The target is a ribosomal protein eL8/eL30/eS12/Gadd45 domain-containing protein from Thermotogota.

Target sequence: MNEKKILSYLGFARKANRIVFGKEMIRSYLRENRRKKVLIVASDTSDSIKLDWRKRCQSHGAFYVELEHTNKLNLARAVGLNNISAIGITDEGLAAEIIKLVRPGGEDNAKDQSV

Starting antibody Fv, numbered sequentially along each chain: VH: EVQLVESGGGLVQPGGSLRLSCAASGFKFMLNKMNWVRQAPGKGLEWVGEINPLSDPTTTHYAESVKGRFTISRDDSKNSLYLQMNSLKTEDTAVYYCARFLPNIYIVGKKDGNMDPWGQGTTVTVSS VL: DIVMTQTPLSLSVTPGQPASISCKSSQSLVDKYGYTHLNWVLQKPGQSPQRLIYEAEYRDSGVPDRFSGSGSGTDFTLKISRVEAEDVGVYYCMQGRELPTFGQGTKLEIK

Backbone model:
Amino acid sequence: MNEKKILSYLGFARKANRIVFGKEMIRSYLRENRRKKVLIVASDTSDSIKLDWRKRCQSHGAFYVELEHTNKLNLARAVGLNNISAIGITDEGLAAEIIKLVRPGGEDNAKDQSV
Amino acid sequence: EVQLVESGGGLVQPGGSLRLSCAASGFKFMLNKMNWVRQAPGKGLEWVGEINPLSDPTTTHYAESVKGRFTISRDDSKNSLYLQMNSLKTEDTAVYYCARFLPNIYIVGKKDGNMDPWGQGTTVTVSS
Amino acid sequence: DIVMTQTPLSLSVTPGQPASISCKSSQSLVDKYGYTHLNWVLQKPGQSPQRLIYEAEYRDSGVPDRFSGSGSGTDFTLKISRVEAEDVGVYYCMQGRELPTFGQGTKLEIK
């Protein structure tokens, strides 16, 4: 289950103070001129909000990662917060690890529970 | 399972019209930009046009070779993509594919195995 | 429009031997964030196209590791380390930096 690994990485990023959340903070983060921008979106986020985040991620060269089985409640719990539908990651190393987990074909190269 | 299925191809005379359909399943169709691509007999792939997700009056783009003659539309309630082809020419003879292209967008946990799916194609023959 | 030029247009290979296909674009396919919008697509005989390589270098799900993509900017290469009979078909490079365009295709045949 790649989602459990993603939540673990988010917990680490939170402890290192390397996450962004909230609509305006995420929009500002996406506009930054940097690489390895990753936005993690909860499964039960409304379609209109998902569409907006997808468009912004594409416009700003960020990776949009949508969770299938992790709702807003469980996403918030993973980082010790309340009422969170989306989280950006400012740590380049953890962002890179998440991208490896979710990238198509990455399952063949990811350290999926079998290593 | 992500699937795209084209239909509506056939034989038509030059100057005629034809409407193609593409039925989508296994993903949130309404969130996705969709494309038409064609392949003339014995030739390579040629992009025809795209339609963005709804909410903007200027939501389509076309290859120069079809601009003004072809119209792409979508019906999100039916998970369906359409290509209206008017003023058809013999050079429009091709297999027509619908396709999804998704750069930098990943959906964790989906087992569809195909981020950029293509349909099987439908054949349009424009001949006198 | 970005013009995509493939070489060679046809390739005949003995099974087990390597193959190499070049794709050149008329403009850089790298965006301002460093991402490369170059895909390789394979159309096997009688089948619809399928994505093989994305972002110039990453294999799609289920693609054997004998396929590798490389290059940046305007010059790209697809390599097959050991060609197998199932690899026959037409290989296209495709750019997504702007409105999509395809190379002419490279037909791979087995001797």

All structures and binding effects described here are computed, not measured.

## Mutant 1

VH Y106, in CDR-H3, rests against target F63 and pairs backbones with target Y64. VH N104 has no steady contact, and VL Y33 lies against target H60 and G61. What do VH N104F, VH Y106R and VL Y33N do together?

Prediction: The modelled interaction gets weaker, so the start remains the running best. VH F104 finds no partner, VL N33 keeps its neighbours, and VH R106 only grazes the target. Elsewhere, VL Y35 gains a hydrogen bond to target G61, while VH K28 loses its salt bridge to target D47. Losing the ring at VH 106 is a plausible cause.

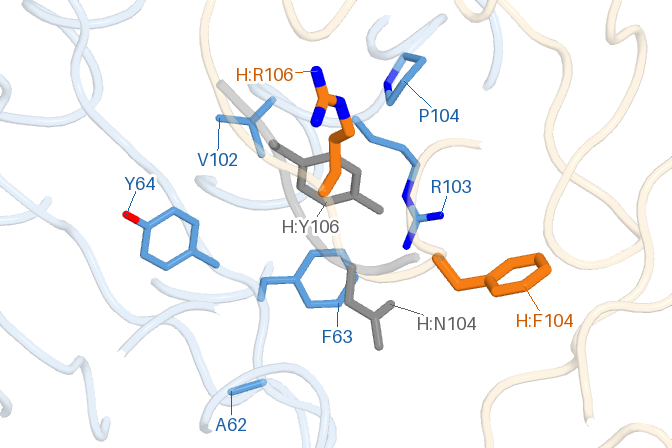
VH Y106R and N104F near target F63, Y64 and R103, with old side chains gray, new ones orange and target residues blue. These views use one predicted model apiece and draw its polar contacts as dashes; the text follows the consensus of the predictions, so the two can differ.

## Mutant 2

What happens when VH Y106K alone replaces the ring lying on target F63 with a flexible, charged chain?

Prediction: This mutant is predicted to bind far more weakly and is dropped. The backbone hydrogen bond to target Y64 survives, but packing against target F63 disappears, and VH V108 loses target V102. This hydrophobic patch seems to need side-chain packing as well as backbone pairing.

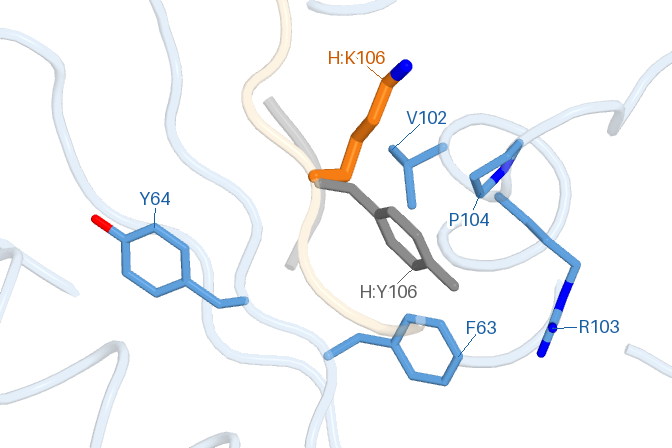
VH Y106K beside target F63, Y64 and V102.

## Mutant 3

VH L31, in CDR-H1, contacts target L51 and R54. Framework residue VL Y54 lies against target R103 and P104, hydrogen-bonding to the latter's backbone, and VL D60 skims target P104 and G105. How does the combination of VH L31F, VL Y54H and VL D60R fare?

Prediction: It is far less likely to bind, by the model, and is set aside. No reliable binding arrangement emerges, so contacts cannot explain the result or single out a substitution.

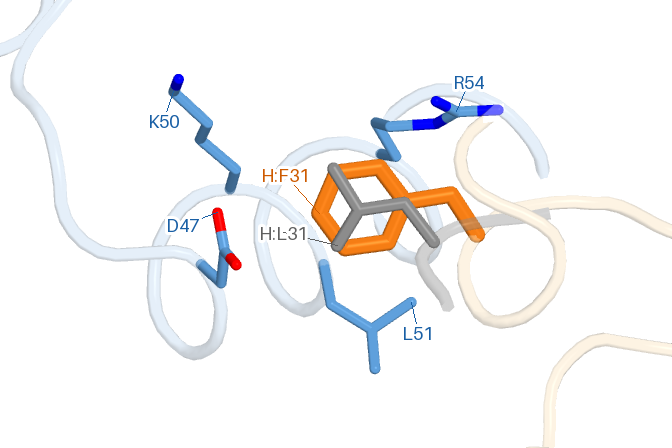
VH L31F among target D47, K50, L51 and R54.

## Mutant 4

VL Y54 and Y58 both lean on target R103, the former also holding target P104, while VH N104 has no regular partner. What follows from VH N104T, VL Y54W and VL Y58K?

Prediction: The modelled interaction gets much weaker, leaving the running best unchanged. The antibody cannot be placed with confidence. Mutant 3 also replaces VL Y54, hinting that this tyrosine matters, but neither mutant isolates it.

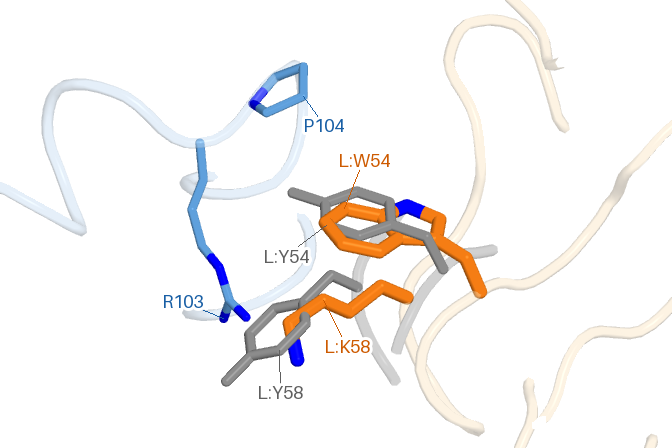
VL Y54W and Y58K beside target R103 and P104.

## Mutant 5

VH P53, in CDR-H2, touches target L51, VL G34 brushes target R35, and VL E55 forms a salt bridge with target R103. What is the effect of VH P53G, VL G34A and VL E55R?

Prediction: Binding is predicted to be far weaker, and the start is retained. There is no dependable complex to inspect. VL R55 might repel target R103, and glycine might loosen CDR-H2, but both ideas rest on general chemistry alone.

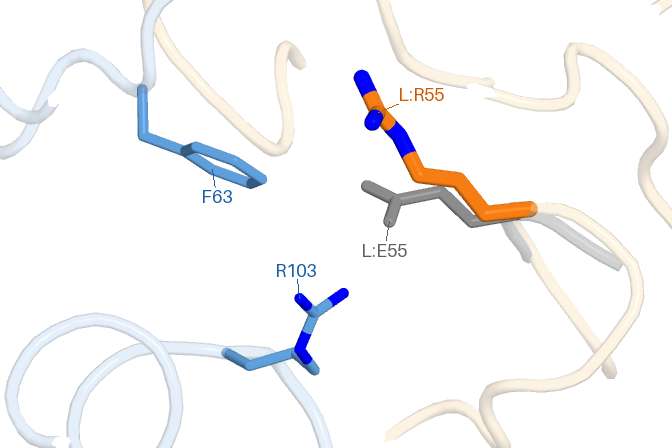
VL E55R, overlaid on the starting complex, with target F63 and R103.

## Mutant 6

VH P103 sits in CDR-H3 without a lasting target contact. Does VH P103I make a difference?

Prediction: The mutant is predicted to bind more tightly and becomes the running best. Isoleucine makes no lasting contact either, so the contacts do not explain the gain. Removing proline's backbone constraint may let the loop settle more favorably.

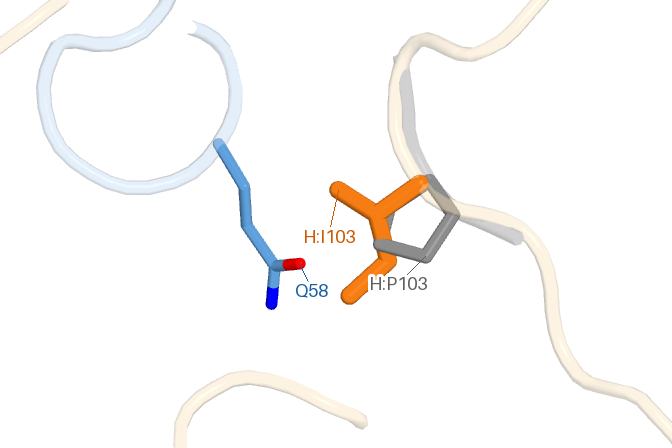
VH P103I near target Q58.

## Mutant 7

In CDR-H3, VH I105 and G109 have no consistent partners, whereas VL E55, in CDR-L2, pairs with the charge of target R103. What comes of VH I105Y, VH G109K and VL E55D?

Prediction: By the model, this mutant is less likely to bind, and it is not kept. VH Y105 packs against target R54 and Y64 and hydrogen-bonds to that arginine, while VH K109 makes only glancing contacts. VL D55 loses the salt bridge, perhaps because aspartate is shorter, although VL Y58 gains a hydrogen bond to target R103. Added contacts need not improve a design.

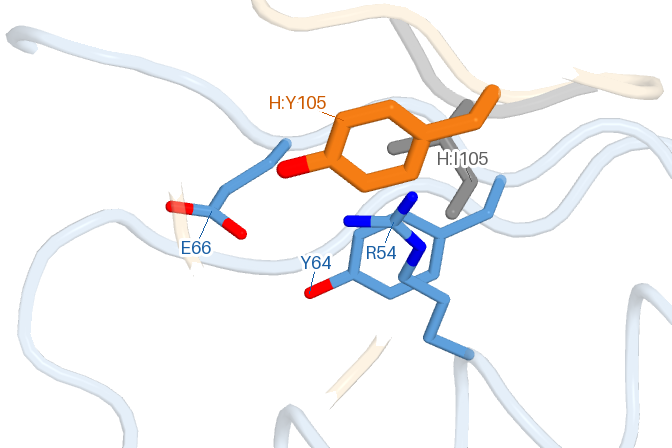
VH I105Y with target R54, Y64 and E66.

## Mutant 8

VH I103 has no stable contact. VH Y106 and VL Y35 both touch target F63, and the former pairs backbones with target Y64. How do VH I103H, VH Y106F and VL Y35N perform?

Prediction: The modelled interaction gets stronger, and all three enter the running best. VH F106 nestles against target F63, V65, V102 and P104, with backbone pairing to target Y64 and E66. VH H103 makes a backbone hydrogen bond with target Q58, and VL N35 bonds to the backbone of target G61. VH I107 and V108 gain packing, while VL Y33 trades hydrogen bonds for contact with target K37. Phenylalanine, lacking the hydroxyl, may suit the nonpolar patch better, though credit cannot be divided among the substitutions.

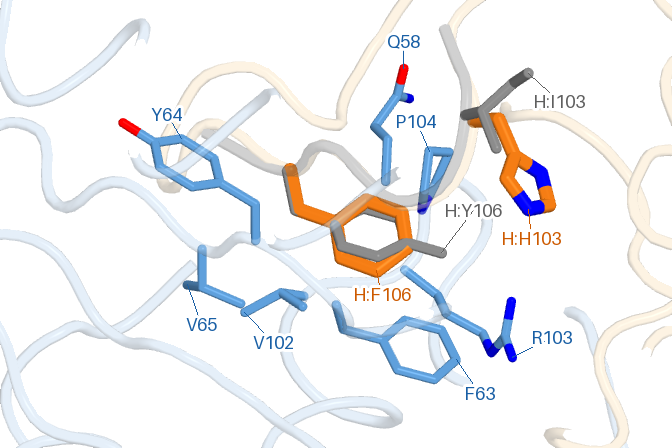
VH Y106F and I103H with target Q58, F63, V65 and V102.

## Mutant 9

VL K32, in CDR-L1, just reaches target N33. What does reversing its charge with VL K32E do?

Prediction: Modelled binding is essentially unchanged, so lysine stays. Glutamate makes the same faint contact, suggesting that charge matters little at this edge of the interface.

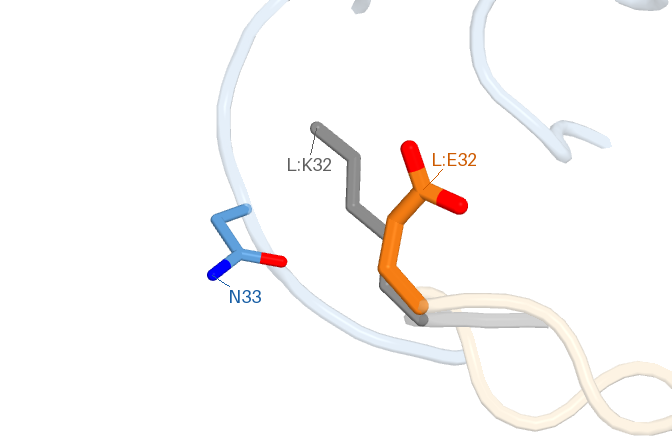
VL K32E beside target N33.

## Mutant 10

VH M115, near the end of CDR-H3, lightly touches target P104. How does VH M115K compare with the running best?

Prediction: It is more likely to bind, by the model, and is carried forward. The lysine has no steady target contact, but VH V108 gains packing against target N2 and backbone pairing with target E68. The benefit may be indirect, arising from how the loop sits.

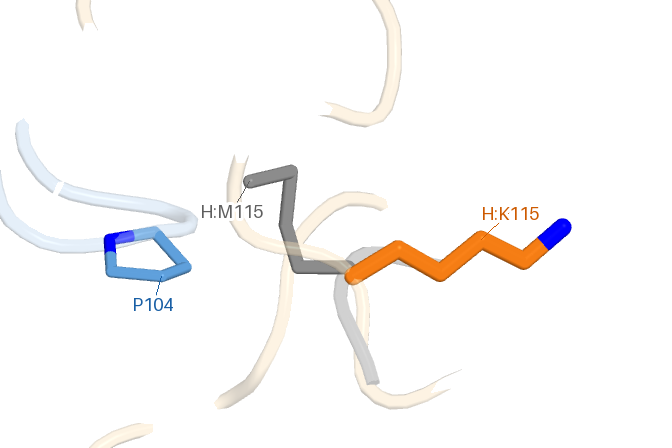
VH M115K near target P104.

## Mutant 11

VL N35, in CDR-L1, hydrogen-bonds to the backbone of target G61. What happens with the smaller side chain of VL N35S?

Prediction: Predicted binding stays about the same, and asparagine is retained. Serine makes no persistent contact, so that hydrogen bond probably contributes little.

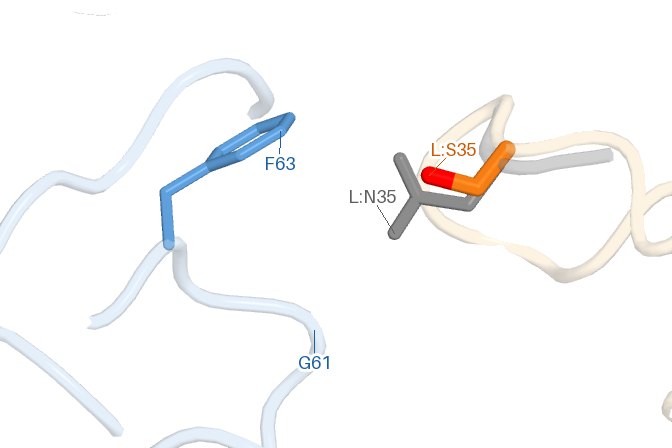
VL N35S near target G61 and F63.

## Mutant 12

VL Y58, in CDR-L2, lies against target R103. Does VL Y58H alter the picture?

Prediction: The modelled interaction is about as strong as before, and the running best stands. Histidine also lies against target R103, suggesting that either flat ring serves.

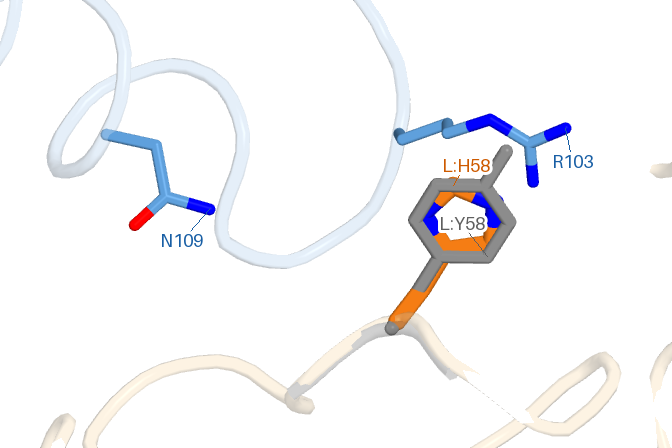
VL Y58H with target R103 and N109.

## Mutant 13

VH V108 sits among target N2, E3, I6, L67 and V102 and pairs backbones with target E66 and E68. What does the larger side chain of VH V108Y bring?

Prediction: The mutant is predicted to bind more weakly, so valine stays. Tyrosine keeps those contacts, adds target M1 and E107, and hydrogen-bonds to the backbone of target N2. These contacts do not explain the decline; a bulky ring may strain a site that valine fits.

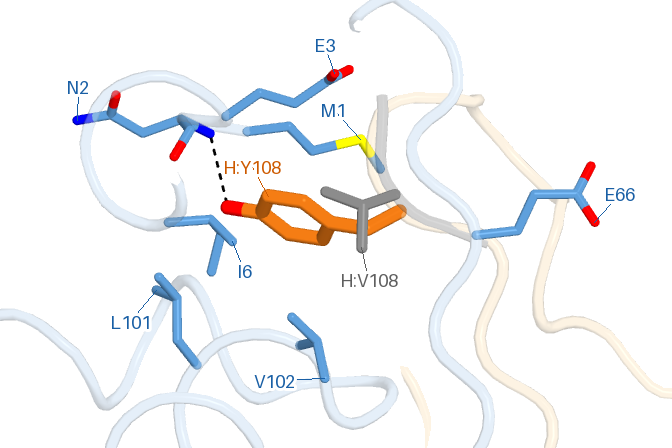
VH V108Y among target M1, N2, E3, I6 and V102.

## Mutant 14

VH P53 touches target L51, VH I105 now rests on target R54 and Y64, and VL Y33 meets target H60 and G61. What results from VH P53M, VH I105Y and VL Y33R?

Prediction: The modelled interaction gets far weaker, and none is kept. The antibody shifts: VH M53 spreads onto target R54 and K55, and VH Y105 takes over contacts with target F63 and Y64 from VH N104. VL R33 forms hydrogen bonds but sits near the like charge of target K37. Altered strand pairing and repulsion may both contribute.

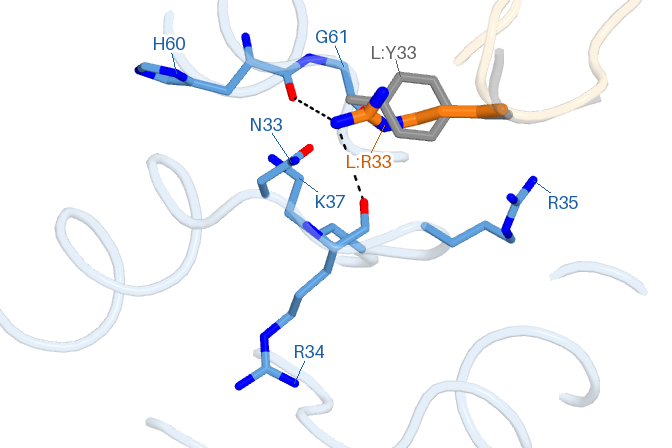
VL Y33R, with the earlier binder overlaid, near target K37, H60 and G61.

## What this target wants

The overall best is mutant 10, predicted to bind far more tightly than the start. Its net substitutions are VH P103H, VH Y106F, VH M115K and VL Y35N.

Its sequence: VH: EVQLVESGGGLVQPGGSLRLSCAASGFKFMLNKMNWVRQAPGKGLEWVGEINPLSDPTTTHYAESVKGRFTISRDDSKNSLYLQMNSLKTEDTAVYYCARFLHNIFIVGKKDGNKDPWGQGTTVTVSS VL: DIVMTQTPLSLSVTPGQPASISCKSSQSLVDKYGNTHLNWVLQKPGQSPQRLIYEAEYRDSGVPDRFSGSGSGTDFTLKISRVEAEDVGVYYCMQGRELPTFGQGTKLEIK

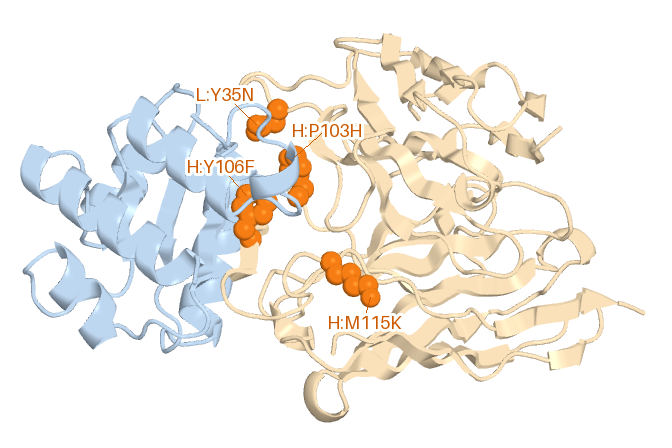
The whole final complex, with the target pale blue, the binder pale orange and side chains that differ from the start as orange spheres.

The predictions favor a CDR-H3 whose backbone, at VH 104, 106 and 108, pairs with target Y64, E66 and E68. They prefer an aromatic ring at VH 106, phenylalanine in the best design, and compact, nonpolar valine at VH 108. Replacing VH P103 and placing lysine at VH 115 also help, possibly through loop shape.

Around this core, the best model has nonpolar VH L31 and P53 on target L51, and salt bridges from VH K28 and D56 to target D47 and K55, respectively. Rings at VL 33, 54 and 58 meet target H60, P104 and R103 in turn. VL 58 tolerates histidine, VL 32 glutamate and VL 35 serine.

The predictions disfavor positive charge at VH 106 and tyrosine's bulk at VH 108. Replacing VH L31, P53, N104 or I105, or VL Y33, Y54 or E55, also calls for caution, although that evidence comes only from combined substitutions.